The starting design is a nanobody that leans on its target, a TIGR03067 domain-containing protein from Opitutaceae, mainly through CDR3.

Target: MIDGIWEPQGAEFGGQAVPPPGLVMLIEADRYTITRESGERDEGRIEISGDGSAGWHEIDIVCEQGAGAGQRLRAIMRRRGNLLQLCYHAEENGERPQAFVSRRGSLAVLVRYRRIGDG

Starting nanobody: QVKLQESGGGLVQPGESLTLSCAVSVRVPNYYDSGWYRQAPGKQREMVASIYDDGTTHYLDSVKGRFTVSRDNTKNTVKLQMNSLKPEDTAIYYCNAFDNRSGFFILYWGQGTQVTVSS

Predicted structure:
Amino acid sequence: MIDGIWEPQGAEFGGQAVPPPGLVMLIEADRYTITRESGERDEGRIEISGDGSAGWHEIDIVCEQGAGAGQRLRAIMRRRGNLLQLCYHAEENGERPQAFVSRRGSLAVLVRYRRIGDG
Amino acid sequence: QVKLQESGGGLVQPGESLTLSCAVSVRVPNYYDSGWYRQAPGKQREMVASIYDDGTTHYLDSVKGRFTVSRDNTKNTVKLQMNSLKPEDTAIYYCNAFDNRSGFFILYWGQGTQVTVSS
């Protein structure tokens, strides 16, 4: 469904554009691997819920290895061809976002990825 | 895991100064690095000052000219110099930091330090 090699194109927090992280994200089934320019790796799981009838999925990002190990982020996700949008609450176990927007005063982070390969 | 520890709060008279300090267990990169928020009883938590990795700062309008945020990267500390304190500045002050080393932006908060400006 979202398998592939993904590169962040842009990010927003608090109603403002922020620099996207310099990384590549490989998704294989329910697992992700993030590789930074430094060569550092982070791994974890993407737990998907719901049937996607609303046009997007509720997911949890479960960080298992690397700097964020042990963290769980509550998110929503949707794919539009070679574009993937991920919106998540920046605090661990925070309130799941209900829209793909980062408004002033919210703690939601919105990231847009472009597919750059099949993996 | 990132840990934050505030210090420097207390009870002061109007017009006096305080310096708040926040020790951060690791240096977290990004220009959304660190900041100070405050929360008075019955009010929403509000951003007071923020300092990015490149040294750029932002302030709440009501504290501009009185408060100064700074970073000492050799000590992994963020400071808030508060001059000309007013009773309206009474609040619990929290430092925060983003940790993006995992490839996701994760926000951490300190426990808070009380600042009370007597009337």

Numbering is sequential along each chain, and residues are the binder's unless marked as the target's. F104 nestles among target Y32, I34, I61, L73, L86 and Y88, F105 lies against target P21, and L107 makes a backbone-to-backbone hydrogen bond with target A90. All structures and changes in binding here are predictions, not measurements. Each candidate is compared with the parent, the best design so far.

Q: What does Y52->S do in CDR2?

A: Computed binding is essentially unchanged, and the parent stays. The tyrosine only grazes target Q16, so there seems little to lose when serine falls out of contact.

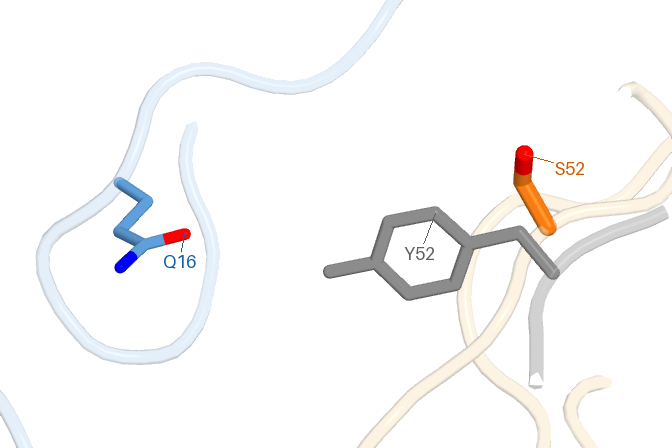
Y52->S near target Q16, with the old side chain gray, the new one orange and target residues blue. In every panel, a dashed line is a polar contact in that particular model; some don't hold up in repeat predictions, and the text doesn't count them.

Q: How do G103->W and L107->W fare in CDR3?

A: This candidate ranks far lower. It cannot be placed reliably, so its contacts are unknown. Glycine sits close to target P21, L23, I34 and R36, and leucine against target A90; either site may lack room for tryptophan.

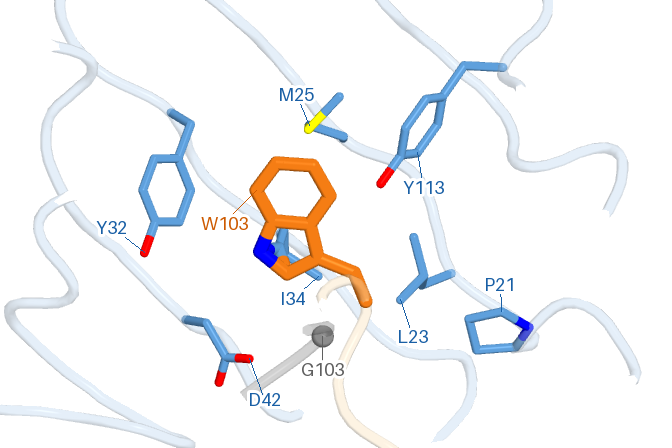
G103->W amid target P21, L23, Y32 and I34.

Q: What about Y32->D in CDR1 with G103->K?

A: A large predicted loss, again with an uncertain binding position. Aspartate is a poor substitute for a ring against the nonpolar target V18, and lysine would add bulk and positive charge near target R36. Either could be responsible.

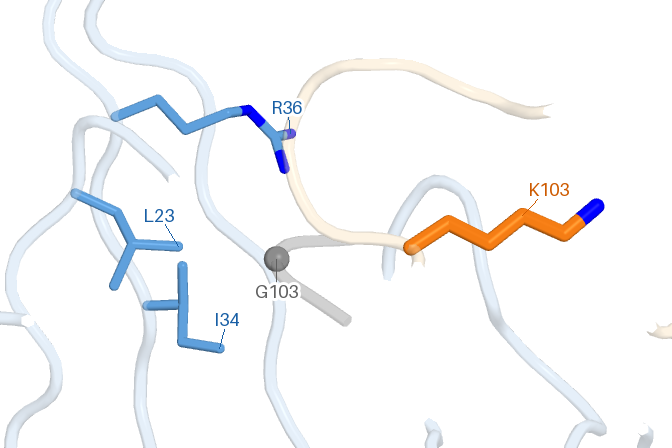
G103->K laid onto the parent's pose, near target L23, I34 and R36.

Q: And Y32->M with F105->R?

A: The pair is predicted to be tolerated, without displacing the parent. Methionine still covers target V18. Arginine loses target V109 but keeps the contact with target P21 and the backbone bond to target Y88, and adds a hydrogen bond to the backbone of target P19, perhaps an even trade.

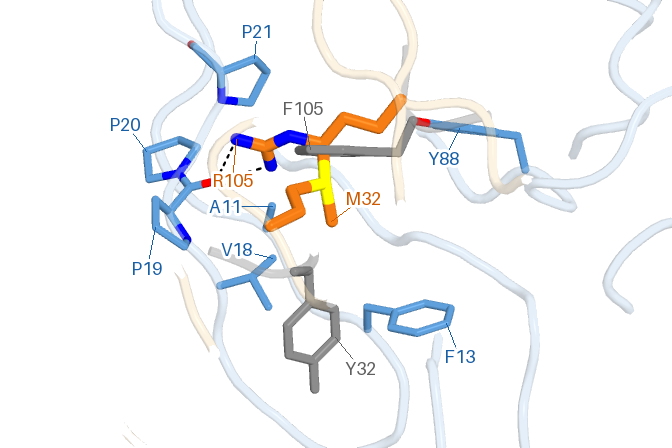
F105->R and Y32->M beside target V18, P19, P21 and Y88.

Q: What follows from G103->S with F105->Y?

A: Computed binding goes down sharply. The candidate has no dependable placement, so contacts cannot tell us which of these modest additions matters.

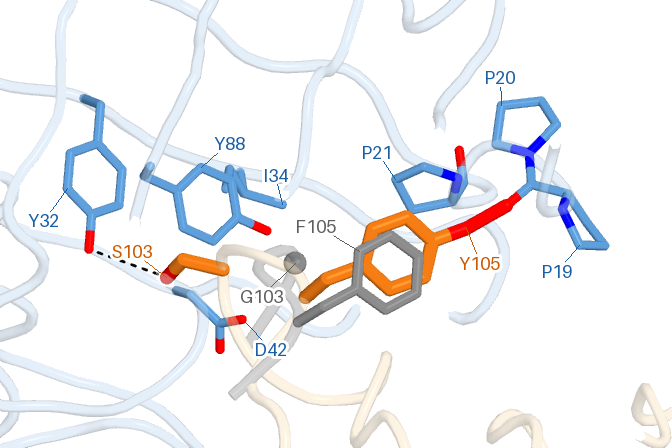
F105->Y and G103->S near target P21, I34 and Y88.

Q: How do F98->L and L107->V compare, both in CDR3?

A: They bring a large predicted gain, and this candidate becomes the parent. Leucine keeps the contact with target F13. Valine gives up target E91 and L107 but now meets that same ring, preserving the backbone bond to target A90. Elsewhere, R45 forms a salt bridge with target E91, and Y52 bonds to the backbone of target F13. Smaller aliphatic side chains may let the surfaces settle together, though neither substitution can be credited alone.

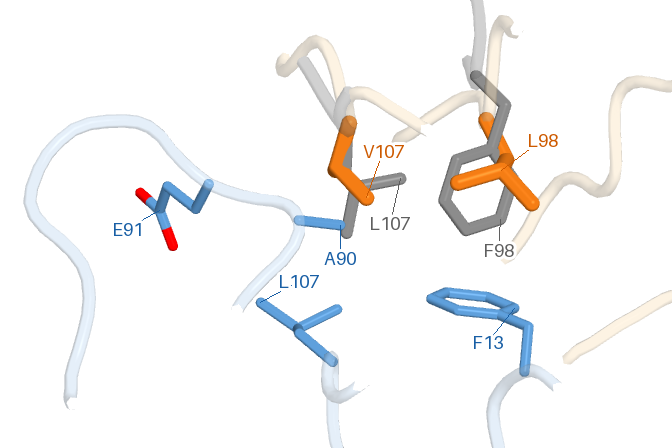
L107->V and F98->L with target F13, A90, E91 and L107.

Q: What happens with G103->S and I106->Q?

A: The pair is expected to hurt badly. Serine touches target I34 and hydrogen-bonds to target D42, while glutamine trades nonpolar contact with target Q71 and L73 for a hydrogen bond to the former. N100 loses its backbone bond to target R36. The new polar contacts may not repay the lost packing or glycine's flexibility.

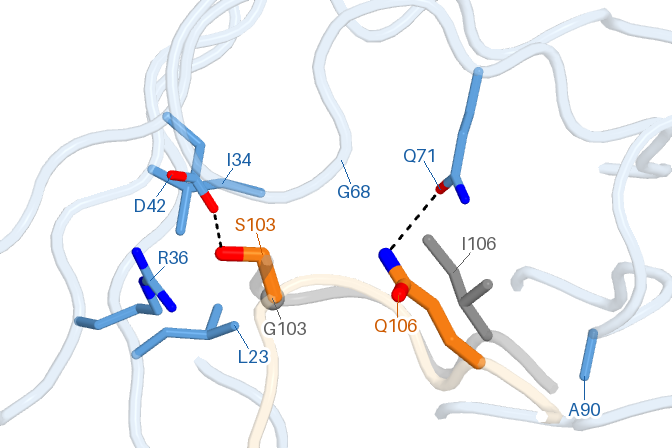
G103->S and I106->Q near target I34, D42 and Q71.

Q: What does D33->V do in CDR1?

A: It is predicted to be advantageous and is carried forward. Aspartate only brushes target F13 and V18, whereas valine rests against the F13 ring. Replacing a charge beside a nonpolar patch plausibly outweighs the contacts that N100 and I106 lose.

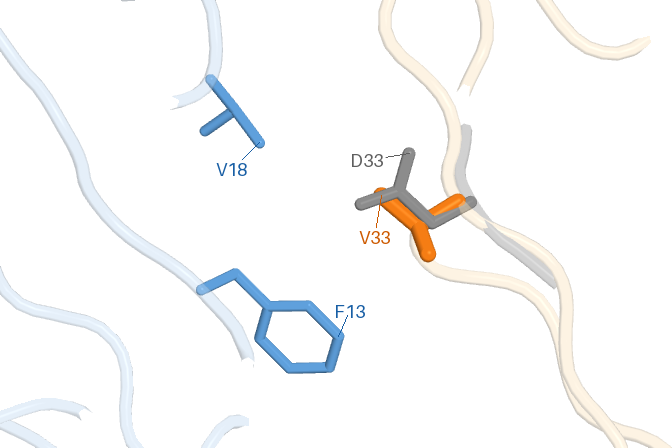
D33->V beside target F13 and V18.

Q: And T56->V in CDR2?

A: The ranking holds level, so threonine stays. The two side chains are similar in shape, and both lie against target Q16. I106 regains target L73, while H58 loses its hydrogen bond to target Q16.

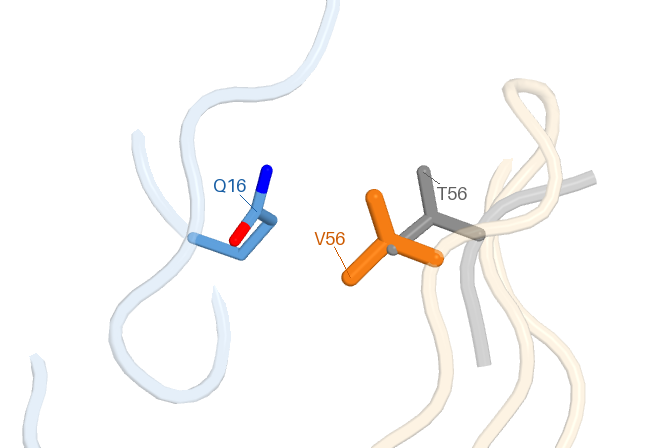
T56->V next to target Q16.

Q: How do R101->Q and S102->D fare in CDR3?

A: They are predicted to be neutral and are not kept. Position 101 still bonds to target R36 through its backbone. Aspartate leaves target A67 to touch target L23 and form a salt bridge with target R36, a benefit perhaps cancelled as F104 loses target I34 and I106 loses target Q71.

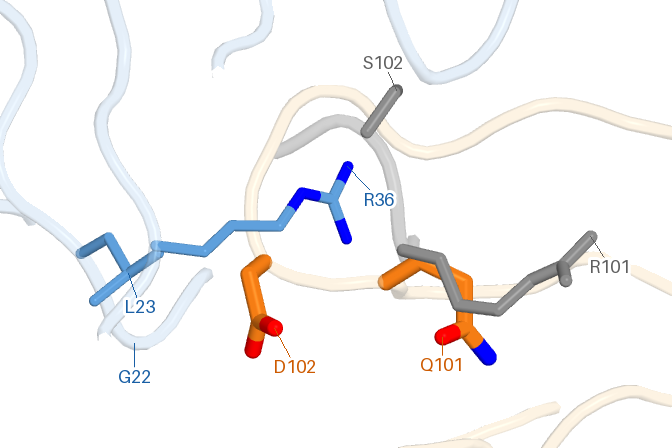
S102->D and R101->Q near target L23 and R36, with the old binder laid onto the new pose.

Q: What about Y59->E in CDR2 with S102->K?

A: Computed binding hardly moves, and the parent stands. Glutamate preserves the bond to target R104, which uses the binder's backbone. Lysine only skims its neighbors, including target R36, D42 and A67, so its charge seems to find no firm partner.

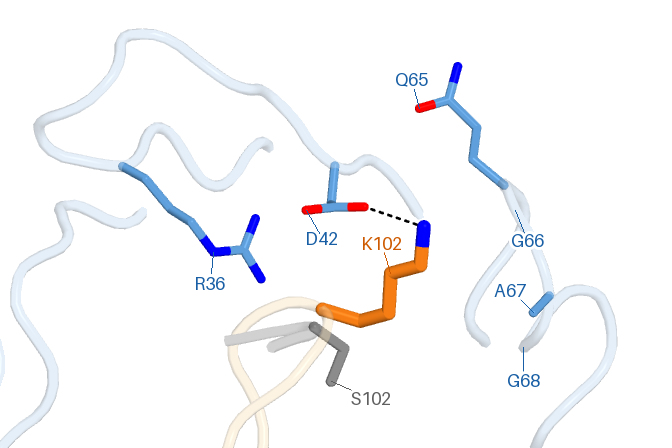
S102->K near target R36, D42, Q65 and A67.

Q: What comes of Y31->F in CDR1 with T56->I?

A: This candidate ranks alongside the parent and is set aside. Neither ring at 31 has a lasting contact with the target. Isoleucine meets target Q16 much as valine does, and H58 again loses its hydrogen bond there.

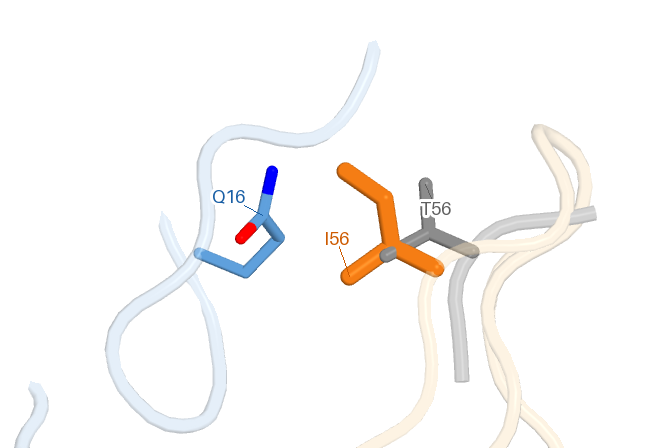
T56->I against target Q16.

Q: And D54->S in CDR2 with G103->D?

A: A predicted loss. Position 54 gives up only a glancing contact with target Q16. Aspartate at 103 touches target P8 and I34 and bonds through its backbone to target Y113, while F104 loses target I34 and T56 loses target Q16. A charge among nonpolar neighbors may be costly, though the substitution is not tested alone.

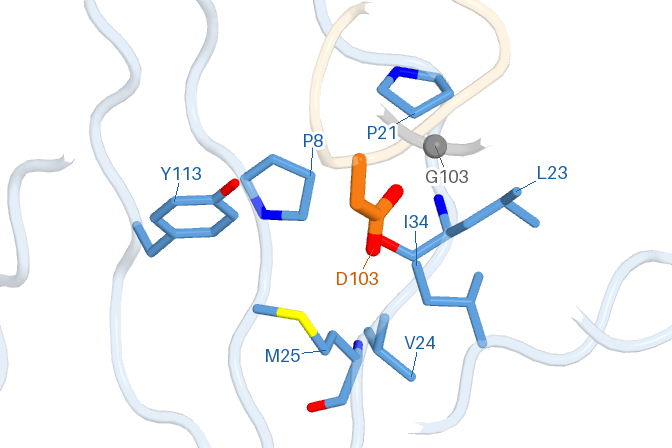
G103->D among target P8, I34 and Y113.

Q: What do S102->E and F104->I do?

A: Computed binding goes down. Glutamate makes a salt bridge with target R36 but also approaches the like charge of target D42. Isoleucine keeps target Y32, I34 and Y88 while losing target I61, C63, L73 and L86, suggesting that it underfills the pocket. Both may contribute.

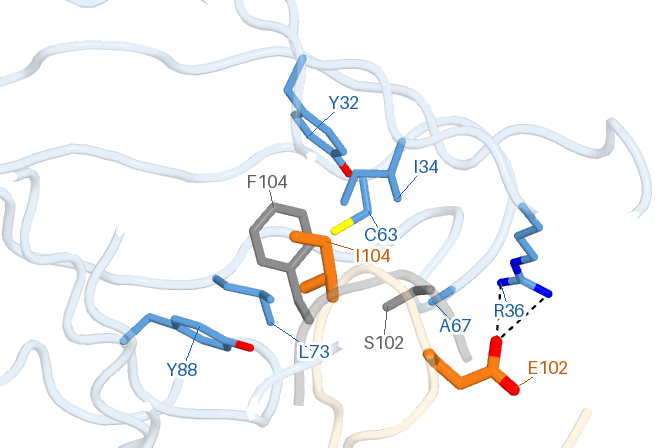
F104->I and S102->E with target Y32, I34, R36 and Y88.

Q: How about V33->D with Y59->S?

A: The candidate ranks far lower. Restoring aspartate weakens the contact with target F13, and serine loses the backbone bond to target R104. Y52 and T56 also lose contacts. This fits the earlier preference for valine at 33, though position 59 may share the cost.

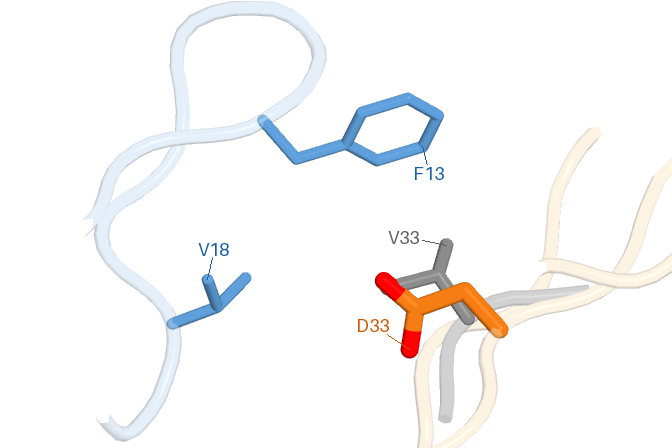
V33->D beside target F13 and V18.

Q: What does F104->L do alone?

A: It is predicted to be tolerated, and phenylalanine stays. Leucine touches less of the pocket but, unlike isoleucine, still reaches target I61 and L73, and it gains a backbone bond to target Y88. That reach may be what counts.

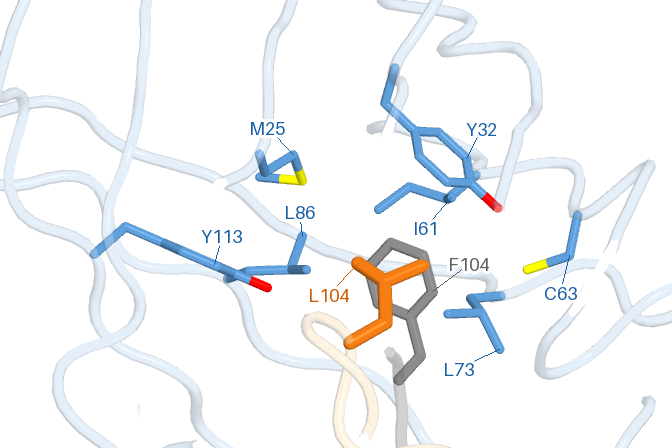
F104->L among target Y32, I61, L73 and L86.

Q: What happens when T56->V is paired with S102->T?

A: The candidate ranks higher and becomes the parent. The two positions keep their partners, target Q16 and A67, but the binder shifts. N100 gains target V18 and a bond to the backbone of target P19, and G103 bonds to target Y113, while the R45 salt bridge and the R101 bond to target R36 disappear. Since T56->V alone is neutral, threonine or the combination probably matters.

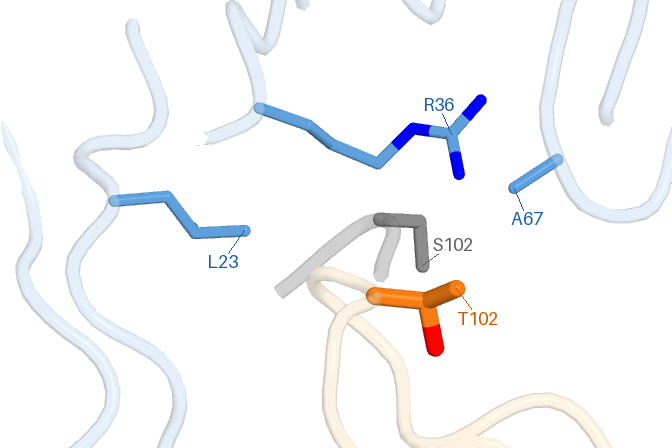
S102->T near target L23, R36 and A67, with the old binder laid onto the new pose.

That candidate is the overall best. It carries D33->V, T56->V, F98->L, S102->T and L107->V, has a confidently modelled interface, and ranks far higher than the start.

Final nanobody: QVKLQESGGGLVQPGESLTLSCAVSVRVPNYYVSGWYRQAPGKQREMVASIYDDGVTHYLDSVKGRFTVSRDNTKNTVKLQMNSLKPEDTAIYYCNALDNRTGFFIVYWGQGTQVTVSS

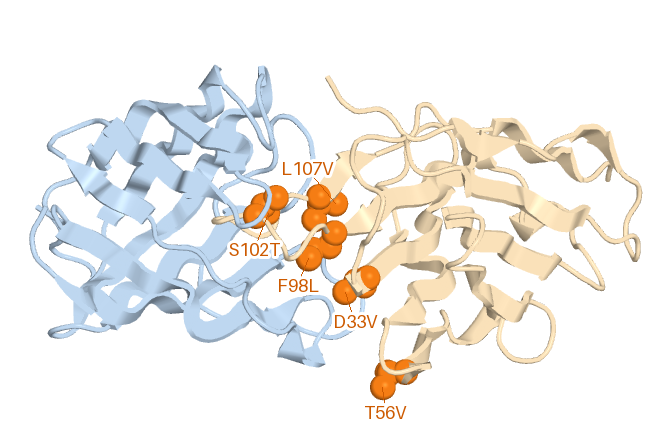
The final complex, with the target pale blue, the binder pale orange and side chains that differ from the start as orange spheres.

The predictions favor compact nonpolar side chains around target F13, supplied here by V33, L98 and V107. At 104 they favor a hydrophobe that reaches target I61 and L73, either phenylalanine or leucine. F105 covers the target's P20 and P21, and the backbone at 104 and 105 bonds to target Y88. Around these, a nonpolar residue at 32 suits target V18, and a small, uncharged one at 102 suits target A67, together with valine at 56.

They argue against aspartate at 33 and against replacing G103: every candidate that replaces it ranks lower, although each carries another substitution too. Salt bridges from 102 to target R36 bring no predicted gain in the pairs tried, so fitting the nonpolar surfaces looks more useful than adding charge.